# Tuning an antibody against an Alicyclobacillus PqqD family protein

The target is a PqqD family protein from Alicyclobacillus.

Target sequence: MNLTQYYRWNENVEAIEMEGQWVILHAEHNTVTKLNETGGFIWSLLQKGQDVNLIVDTVTEKFGVNRLQAQTDVEAFLSQLEQVDVIVSDD

Starting antibody Fv, numbered sequentially along each chain: VH: EVQLVESGGGLVQPGGSLRLSCAASGFTISSHDIHWVRQAPGKGLEWVASIDPEFGTTSYADSVKGRFTISADTSKNTAYLQMNSLRAEDTAVYYCARDGGEEGGFLNYLYLAYWGQGTLVTVSS VL: DIQMTQSPSSLSASVGDRVTITCRASQSISSVLAWYQQKPGSAPSLLIYSANKLQSGVPSRFSGSRSGTDFTLTISSLQPEDFATYYCQQVNLGLRYTFGQGTKVEIK

The predicted pose of the binder on its target:
């Protein structure tokens, strides 16, 4: 994954935060995706226009984890979100 | 290795109560959705309840609302199904199941990737 | 509540046949669909998630697809070990899960 890549929410999703819990509806596909706490945090960062490097740094700092492991997990997560079409790459 | 072991099934009279346990190992239940699914003898699968222990949110099938309560004790890595006002129609094998999220992953997928062996509940006079 | 209608309820087929099972949500506003296999005396196991993604360890002869409100499980070349009952599953926006009534597959 290109670490300088930007991602944004797909225009066809509606995301609902309920008491810290994120649930994402893809209105075109009628699919529902539920995020855990860390996933919801990353999901919220996508609105701030951060590239993958900055997202990894922010996750590493917030959760106090090994950066290489955080990078692997963030990349896998973003890939999963792209596969279900709830995010798109942004140049 | 992810394992789910149900216990607490047995014979109970109509109107009685029973508490099922789902002991989890190989993952931390606070990070995953836990479900109860039942199957009456010779019948199909029926989803009963779910809990997200991280947020404390629960969902129930209409057939059990007000009678059953799902809960979790994260210190024991165990989920529970408290069943009250039992009826003959509640007779089933009760399975505990976990969502498809990877340990350390960030999605709780809305499908049931891991299942226990089931525990039989018989409600009979 | 939303019911999932599977068809057929049962079928018989020969080894090597292509088998198709359909699941339709009545007026579904959610379509996170999974398919499960249950062999006699065993707990169900996940085959397909997100309508068309194969669970790890599932043979490639299994596939899932969607056309409008119809969701399809296909076994491209039926094997003797595929004798089982198959269930579809969806979840609605209230995070309530629903299974189809099941399809029993018998090998001729």
């Amino acid at each position: 994954m290109n670490l300088t890549q930007y991602y944004r929410w797909n225009e066809n999703v509606e995301a609902i935060e309920m008491e810290g819990q994120w649930v994402i509806l893809h209105a075109e596909h009628n699919t529902v995706t539920k995020l855990n706490e860390t996933g919801g945090f990353i999901w919220s960062l996508l609105q701030k226009g951060q590239d993958v490097n900055l997202i990894v740094d922010t996750v590493t700092e917030k959760f106090g984890v090994n950066r290489l492991q955080a990078q692997t997990d963030v990349e896998a997560f973003l890939s999963q979100l792209e596969q279900v079409d709830v995010i798109v790459s942004d140049d | 290795e992810v394992q789910l072991v149900e216990s607490g099934g047995g014979l109970v009279q109509p109107g009685g109560s029973l508490r099922l346990s789902c002991a989890a190992s190989g993952f931390t239940i606070s990070s995953h959705d836990i479900h109860w699914v039942r199957q009456a003898p010779g019948k199909g699968l029926e989803w009963v309840a779910s809990i997200d222990p991280e947020f404390g949110t629960t969902s129930y099938a209409d057939s059990v609302k007000g009678r059953f309560t799902i809960s979790a004790d994260t210190s024991k890595n165990t989920a529970y199904l408290q069943m009250n006002s039992l009826r003959a129609e509640d007779t089933a094998v009760y399975y505990c199941a976990r969502d498809g999220g990877e340990e350390g992953g960030f999605l709780n997928y809305l499908y049931l990737a891991y299942w226990g062996q089931g525990t039989l509940v018989t409600v009979s006079s | 509540d939303i019911q999932m209608t599977q068809s057929p309820s049962s079928l018989s087929a020969s080894v090597g046949d292509r088998v198709t099972i359909t699941c339709r949500a009545s007026q579904s506003i959610s379509s996170v669909l999974a398919w499960y296999q249950q062999k006699p005396g065993s707990a169900p196991s996940l085959l397909i998630y997100s309508a068309n993604k194969l669970q790890s360890g599932v043979p490639s002869r299994f596939s899932g697809s969607r056309s409008g409100t119809d969701f399809t499980l296909t076994i491209s070349s039926l094997q003797p070990e595929d004798f089982a009952t198959y269930y579809c599953q969806q979840v609605n926006l209230g995070l309530r899960y629903t299974f189809g009534q099941g399809t029993k597959v018998e090998i001729k």

Every structure and outcome here is a computed prediction, with no experimental confirmation.

## Round 1: heavy p.Asp52Glu

Honestly, the heavy p.Asp52Glu mutant looks like a step backward in predicted binding. It lengthens an acidic side chain in CDR-H2, but neither version settles into a reliable pose, so contacts cannot explain the drop. The starting design remains the parent.

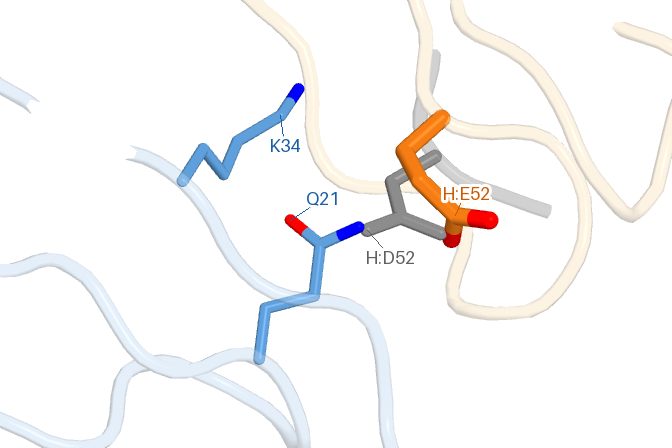
Heavy p.Asp52Glu with target Gln21 and Lys34, showing the old side chain in gray, the new one in orange and target residues in blue. The close-ups each come from a single predicted structure, whose polar contacts are dashed; the text follows the consensus of the predictions, so the two can differ.

## Round 2: heavy p.Asn108Val

Within CDR-H3, heavy p.Asn108Val greatly increases predicted affinity. A credible pose emerges, in which Val108 makes a backbone-to-backbone hydrogen bond with target Lys34 and rests against Lys34 and Asn36. Valine favors extended backbones, which may help the loop pair with this target strand. This becomes the parent.

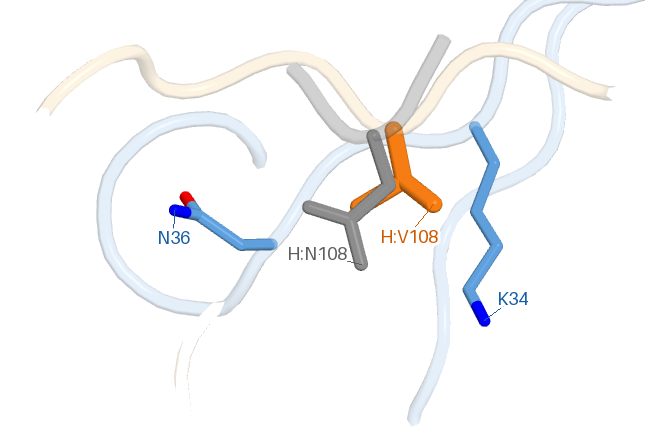
Heavy p.Asn108Val with target Lys34 and Asn36.

## Round 3: heavy p.Phe106Ser and p.Leu107Ser

Judged against the parent, heavy p.Phe106Ser with p.Leu107Ser sharply diminishes predicted binding. In the parent, Phe106 hydrogen-bonds backbone to backbone with target Asn36 and nestles among Thr38, Gly39, Ile42, Asp73 and Phe77, while Leu107 meets target Thr33, Phe77 and Gln80.

With two serines, the pose becomes uncertain. Losing so much hydrophobic bulk from CDR-H3 is the likely cause, though we cannot split the blame.

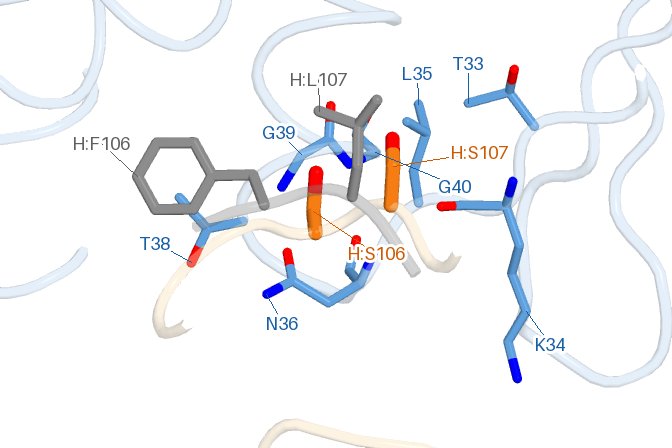
Heavy p.Phe106Ser and p.Leu107Ser laid onto the parent's pose, with target Thr33, Asn36, Thr38 and Gly39.

## Round 4: light p.Ser30Ala

Light p.Ser30Ala yields a binder predicted to grip the target less firmly. This CDR-L1 serine grazes target Leu25, Asn30 and Val32, while alanine brushes only Leu25 and Val32. The hydroxyl may be useful near Asn30, but such faint contacts are thin evidence.

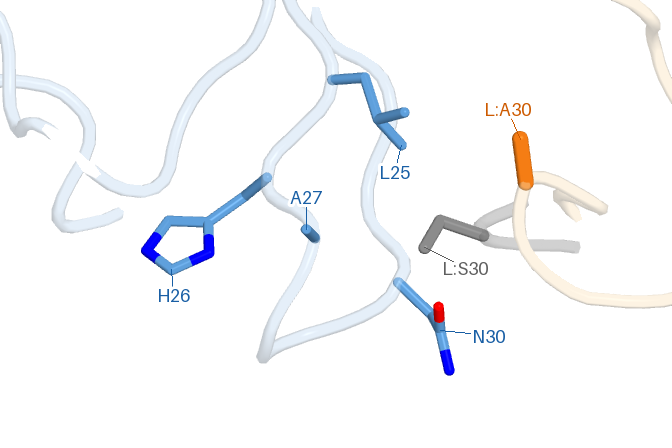
Light p.Ser30Ala with target Leu25, His26, Ala27 and Asn30.

## Round 5: heavy p.Asp52Ser and light p.Asn92Asp

When heavy p.Asp52Ser and light p.Asn92Asp are introduced, the modelled complex is tighter. Heavy Asp52 has a salt bridge to target Lys34 and a hydrogen bond to Gln21, whereas serine only skims both. Light position 92, in CDR-L3, has no stable contact either way.

Elsewhere, light Ser31 gains target Thr31, heavy Thr57 loses its hydrogen bond to Gln21, and light Val32 leaves target Val32. These contacts do not explain the gain, and neither mutation can claim it alone. Both carry forward.

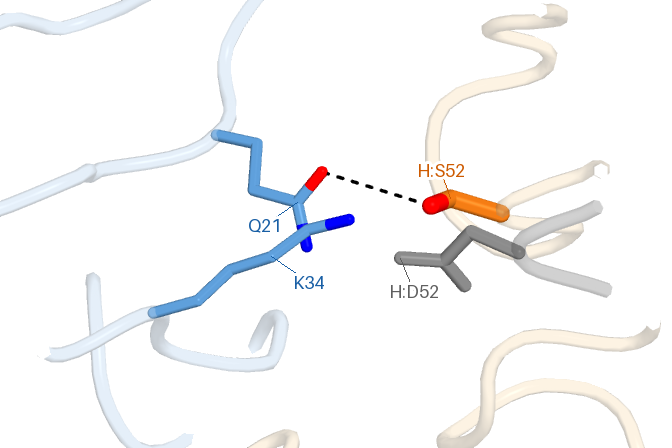
Heavy p.Asp52Ser with target Gln21 and Lys34.

## Round 6: heavy p.Glu102Tyr

The predicted verdict on heavy p.Glu102Tyr is strongly destabilizing for binding. The CDR-H3 glutamate only brushes target Gln80, and tyrosine finds no lasting partner. The pose shifts: heavy Glu54, Thr57 and Tyr109 gain contacts, but heavy Phe106 loses target Ile42 and heavy Val108 stops leaning on Asn36. The ring may disturb how the loop sits.

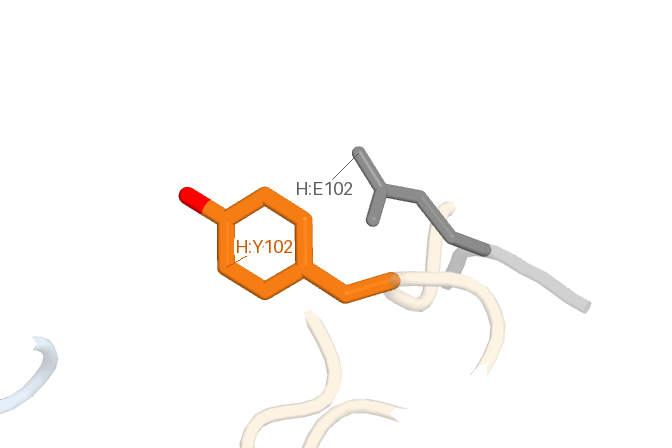
Heavy p.Glu102Tyr, with the parent laid onto the new pose and no target residue close enough to draw.

## Round 7: heavy p.Leu110Ile and light p.Leu95Ile

Frankly, heavy p.Leu110Ile with light p.Leu95Ile looks like a big step backward in predicted binding. Heavy position 110, in CDR-H3, keeps target Val32 and adds Lys34. Light position 95, in CDR-L3, trades Lys34 for Met18.

Light Ser31 loses target Thr31, yet CDR-H3 gains other contacts, including a hydrogen bond from Glu102 to target Gln80. Isoleucine's earlier branch may fit poorly at either site, but the contacts leave the loss unexplained.

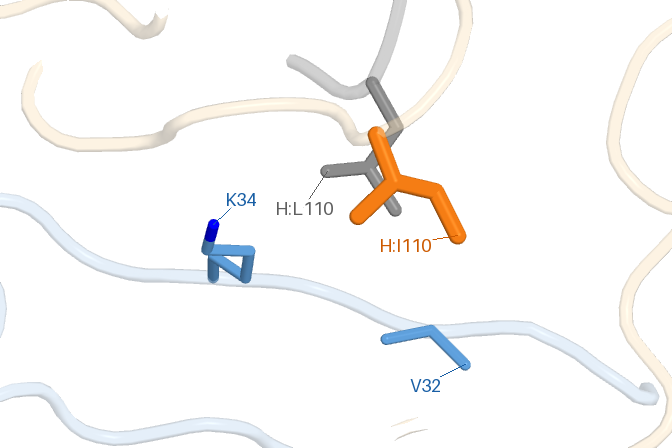
Heavy p.Leu110Ile with target Val32 and Lys34.

## Round 8: heavy p.Leu107Ile

The heavy p.Leu107Ile change increases the binder's predicted affinity. Leucine lies against target Phe77 and Gln80, and isoleucine keeps both while reaching Thr33. Neighboring heavy Phe106 gains target Val74, although light Ser31 loses Thr31. Branching near the backbone seems to seat the loop better between the target's strand and helix. This is the new parent.

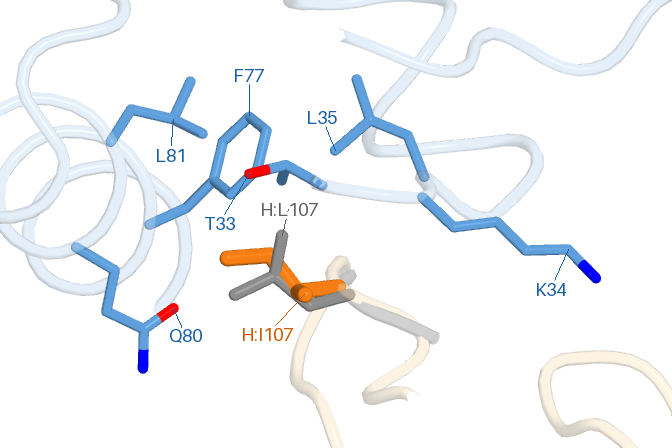
Heavy p.Leu107Ile with target Thr33, Phe77, Gln80 and Leu81.

## Round 9: heavy p.Phe106Ile

Relative to that parent, heavy p.Phe106Ile diminishes predicted binding. Isoleucine keeps the backbone bond to target Asn36 but gives up Ile42, Asp73 and Val74 for Gln80 and Leu81, adding a backbone hydrogen bond to Gln80. Heavy Ile107 moves from target Phe77 to Val84. The new contacts apparently cannot replace those the ring makes.

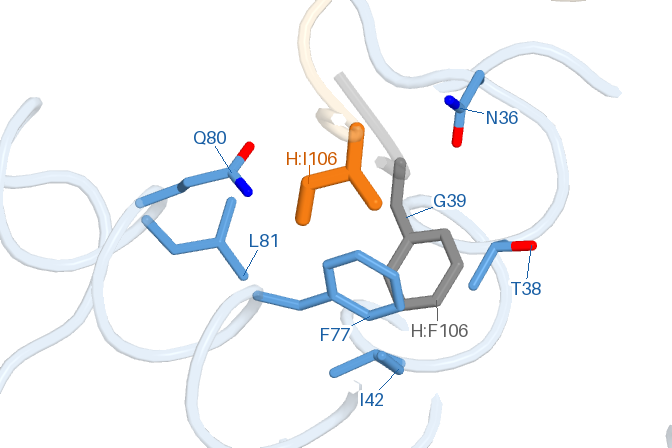
Heavy p.Phe106Ile with target Asn36, Ile42, Phe77, Gln80 and Leu81.

## Round 10: heavy p.Phe106Pro

Heavy p.Phe106Pro gives a binder expected to hold the target far less firmly. The backbone bond to target Asn36 survives, but proline lies only against Phe77, Gln80 and Leu81, and heavy Ile107 again swaps Phe77 for Val84. Proline's compact ring probably leaves the pocket around target Gly39 and Ile42 unfilled.

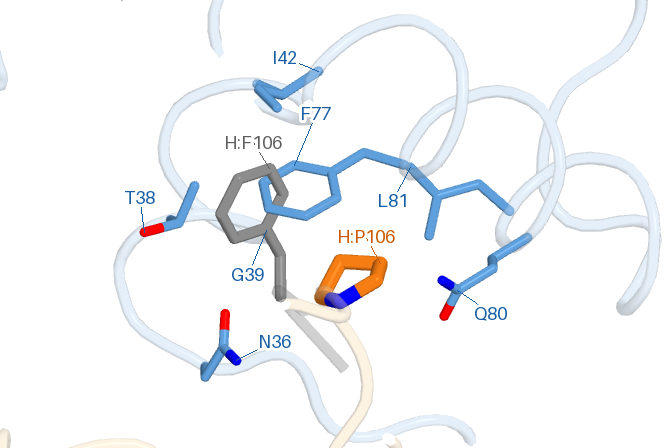
Heavy p.Phe106Pro with target Gly39, Ile42, Phe77, Gln80 and Leu81.

## Round 11: heavy p.Leu110Ile and light p.Val32Arg

With heavy p.Leu110Ile and light p.Val32Arg, the modelled complex is much weaker. Ile110 touches target Val32 and Lys34, as leucine does in the current parent. The CDR-L1 arginine reaches target Val32, where valine has no stable contact. Heavy Phe106 gains target Asn36 but loses Val74, and heavy Ser31 loses Asn36.

A charge beside a hydrophobic residue could be costly. However, p.Leu110Ile also features in round 7's drop, so either mutation may be responsible.

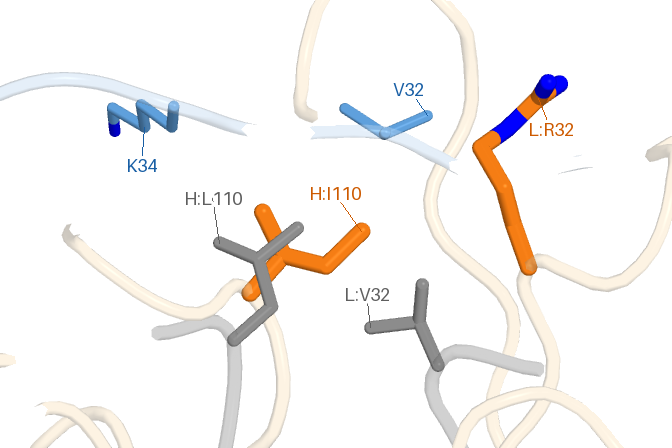
Heavy p.Leu110Ile and light p.Val32Arg with target Val32 and Lys34.

## Round 12: heavy p.Gly104Tyr

For heavy p.Gly104Tyr, the computed verdict is roughly neutral. Glycine skims target Asp73, and tyrosine makes no persistent contact. This spot in CDR-H3 seems to tolerate bulk without using it, and the parent keeps glycine.

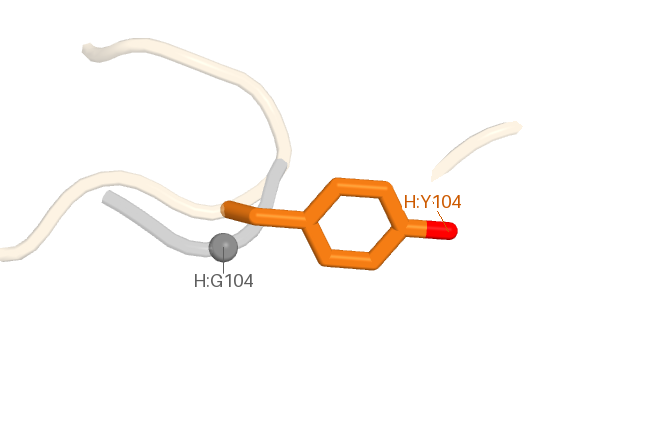
Heavy p.Gly104Tyr, with no target residue close enough to draw.

## Round 13: heavy p.Phe106Met and light p.Ser30Gly

Honestly, heavy p.Phe106Met with light p.Ser30Gly looks like a major setback for predicted binding. Methionine keeps the ring's partners except target Val74. Light Ser30 hydrogen-bonds to the backbone of target Asn30 in this parent, and glycine loses that bond, while light Val32 picks up target Val32. A floppier side chain and a missing hydroxyl could each contribute.

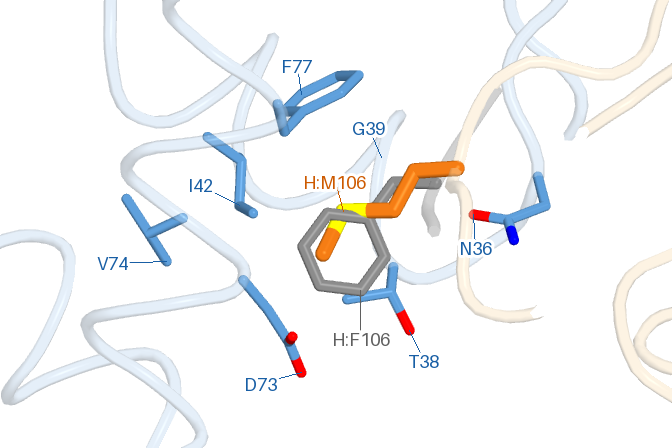
Heavy p.Phe106Met with target Gly39, Ile42, Asp73, Val74 and Phe77.

## Round 14: heavy p.Phe106Ala

On its own, heavy p.Phe106Ala greatly decreases predicted affinity. Alanine retains the backbone bond to target Asn36, but of the ring's packing partners only Phe77 remains. That suggests the position's value lies largely in its side chain.

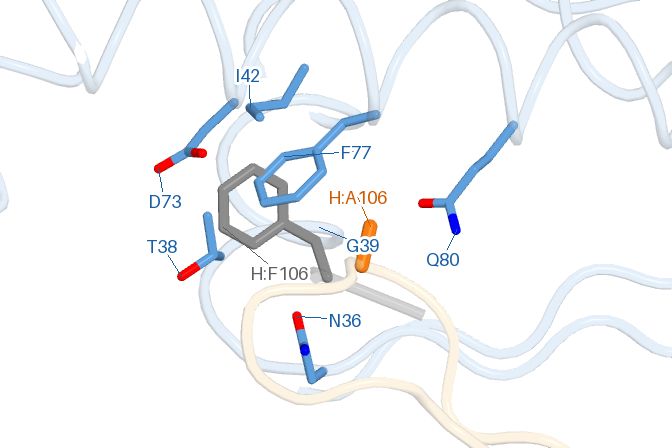
Heavy p.Phe106Ala with target Asn36, Thr38, Gly39, Ile42 and Phe77.

## Round 15: light p.Val32Ile

Compared with the parent, light p.Val32Ile leaves predicted binding about the same. The longer side chain reaches target Val32, which the valine does not reliably touch. This contact seems to add little, and the mutation is not kept.

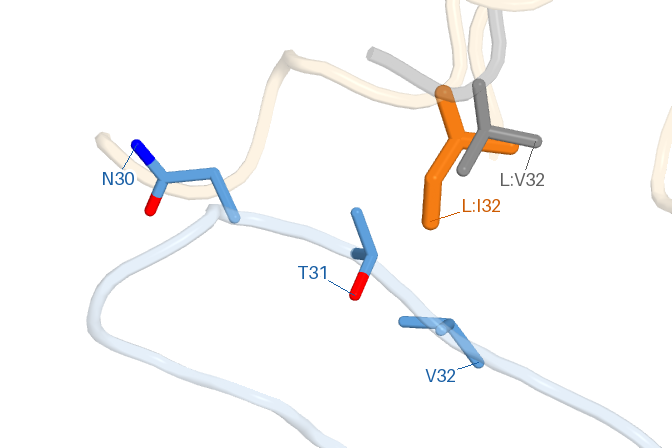
Light p.Val32Ile with target Asn30, Thr31 and Val32.

## Round 16: heavy p.Phe106Leu

Heavy p.Phe106Leu produces a binder with a much looser predicted grip. Leucine keeps the backbone bond and sits against target Asn36, Thr38, Gly39 and Phe77, but misses Ile42, Asp73 and Val74. Heavy Ser31 also loses Asn36. Hydrophobicity alone appears insufficient without the ring's reach and flat shape.

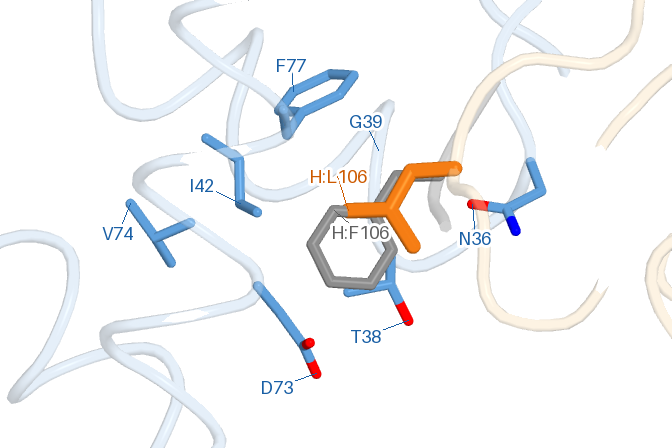
Heavy p.Phe106Leu with target Asn36, Ile42, Asp73, Val74 and Phe77.

## Round 17: light p.Ser31Gly

When light p.Ser31Gly is introduced, the modelled complex is essentially no different. Serine grazes target Asn30, and glycine grazes Asn30 and Thr31. This CDR-L1 side chain seems dispensable, and the parent stands.

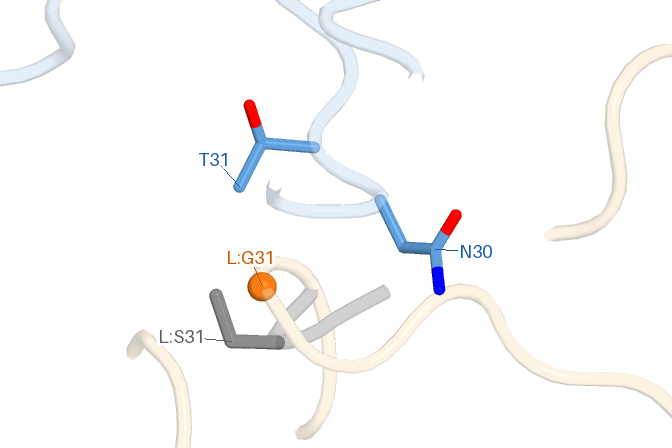
Light p.Ser31Gly with target Asn30 and Thr31.

## What this target wants

The best design comes from round 8 and is predicted to bind far better than the start, in a confidently modelled pose. It carries heavy p.Asp52Ser, p.Leu107Ile and p.Asn108Val, plus light p.Asn92Asp.

Best design: VH: EVQLVESGGGLVQPGGSLRLSCAASGFTISSHDIHWVRQAPGKGLEWVASISPEFGTTSYADSVKGRFTISADTSKNTAYLQMNSLRAEDTAVYYCARDGGEEGGFIVYLYLAYWGQGTLVTVSS VL: DIQMTQSPSSLSASVGDRVTITCRASQSISSVLAWYQQKPGSAPSLLIYSANKLQSGVPSRFSGSRSGTDFTLTISSLQPEDFATYYCQQVDLGLRYTFGQGTKVEIK

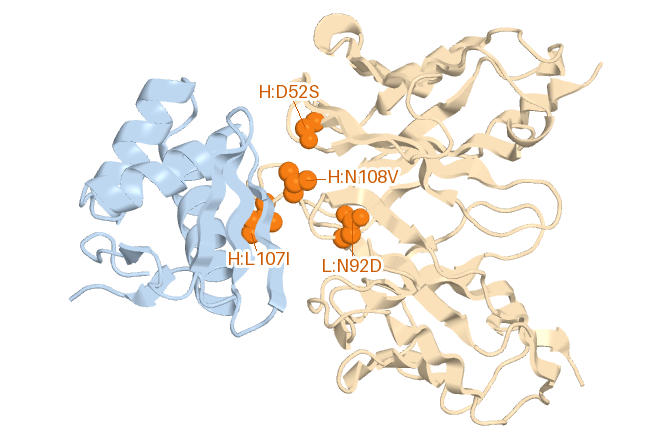
The whole final complex, with the target pale blue, the binder pale orange and side chains that differ from the start as orange spheres.

The predictions favor an interface built on CDR-H3. Heavy 106 wants phenylalanine, reaching among the target's helical residues Thr38, Gly39, Ile42, Asp73, Val74 and Phe77. Isoleucine at heavy 107 and valine at 108 supply branched hydrophobic side chains, while the backbones of 106 and 108 pair with target Asn36 and Lys34.

Around target Lys34, the favored design places a salt bridge from heavy Asp33, a hydrogen bond from heavy Ser52, and leucines at heavy 110 and light 95. Heavy Phe55 covers target Gly20, Gln21, Asn36 and Glu37, and light Ser30 offers a hydroxyl to the backbone of target Asn30.

The predictions argue against smaller or aliphatic residues at heavy 106, tyrosine at heavy 102 and removing the light Ser30 hydroxyl. Isoleucine at heavy 110 is suspect, though never tested alone. Heavy 104 and light 31 tolerate the changes tried, as does light 32 with isoleucine, but none brings a predicted gain.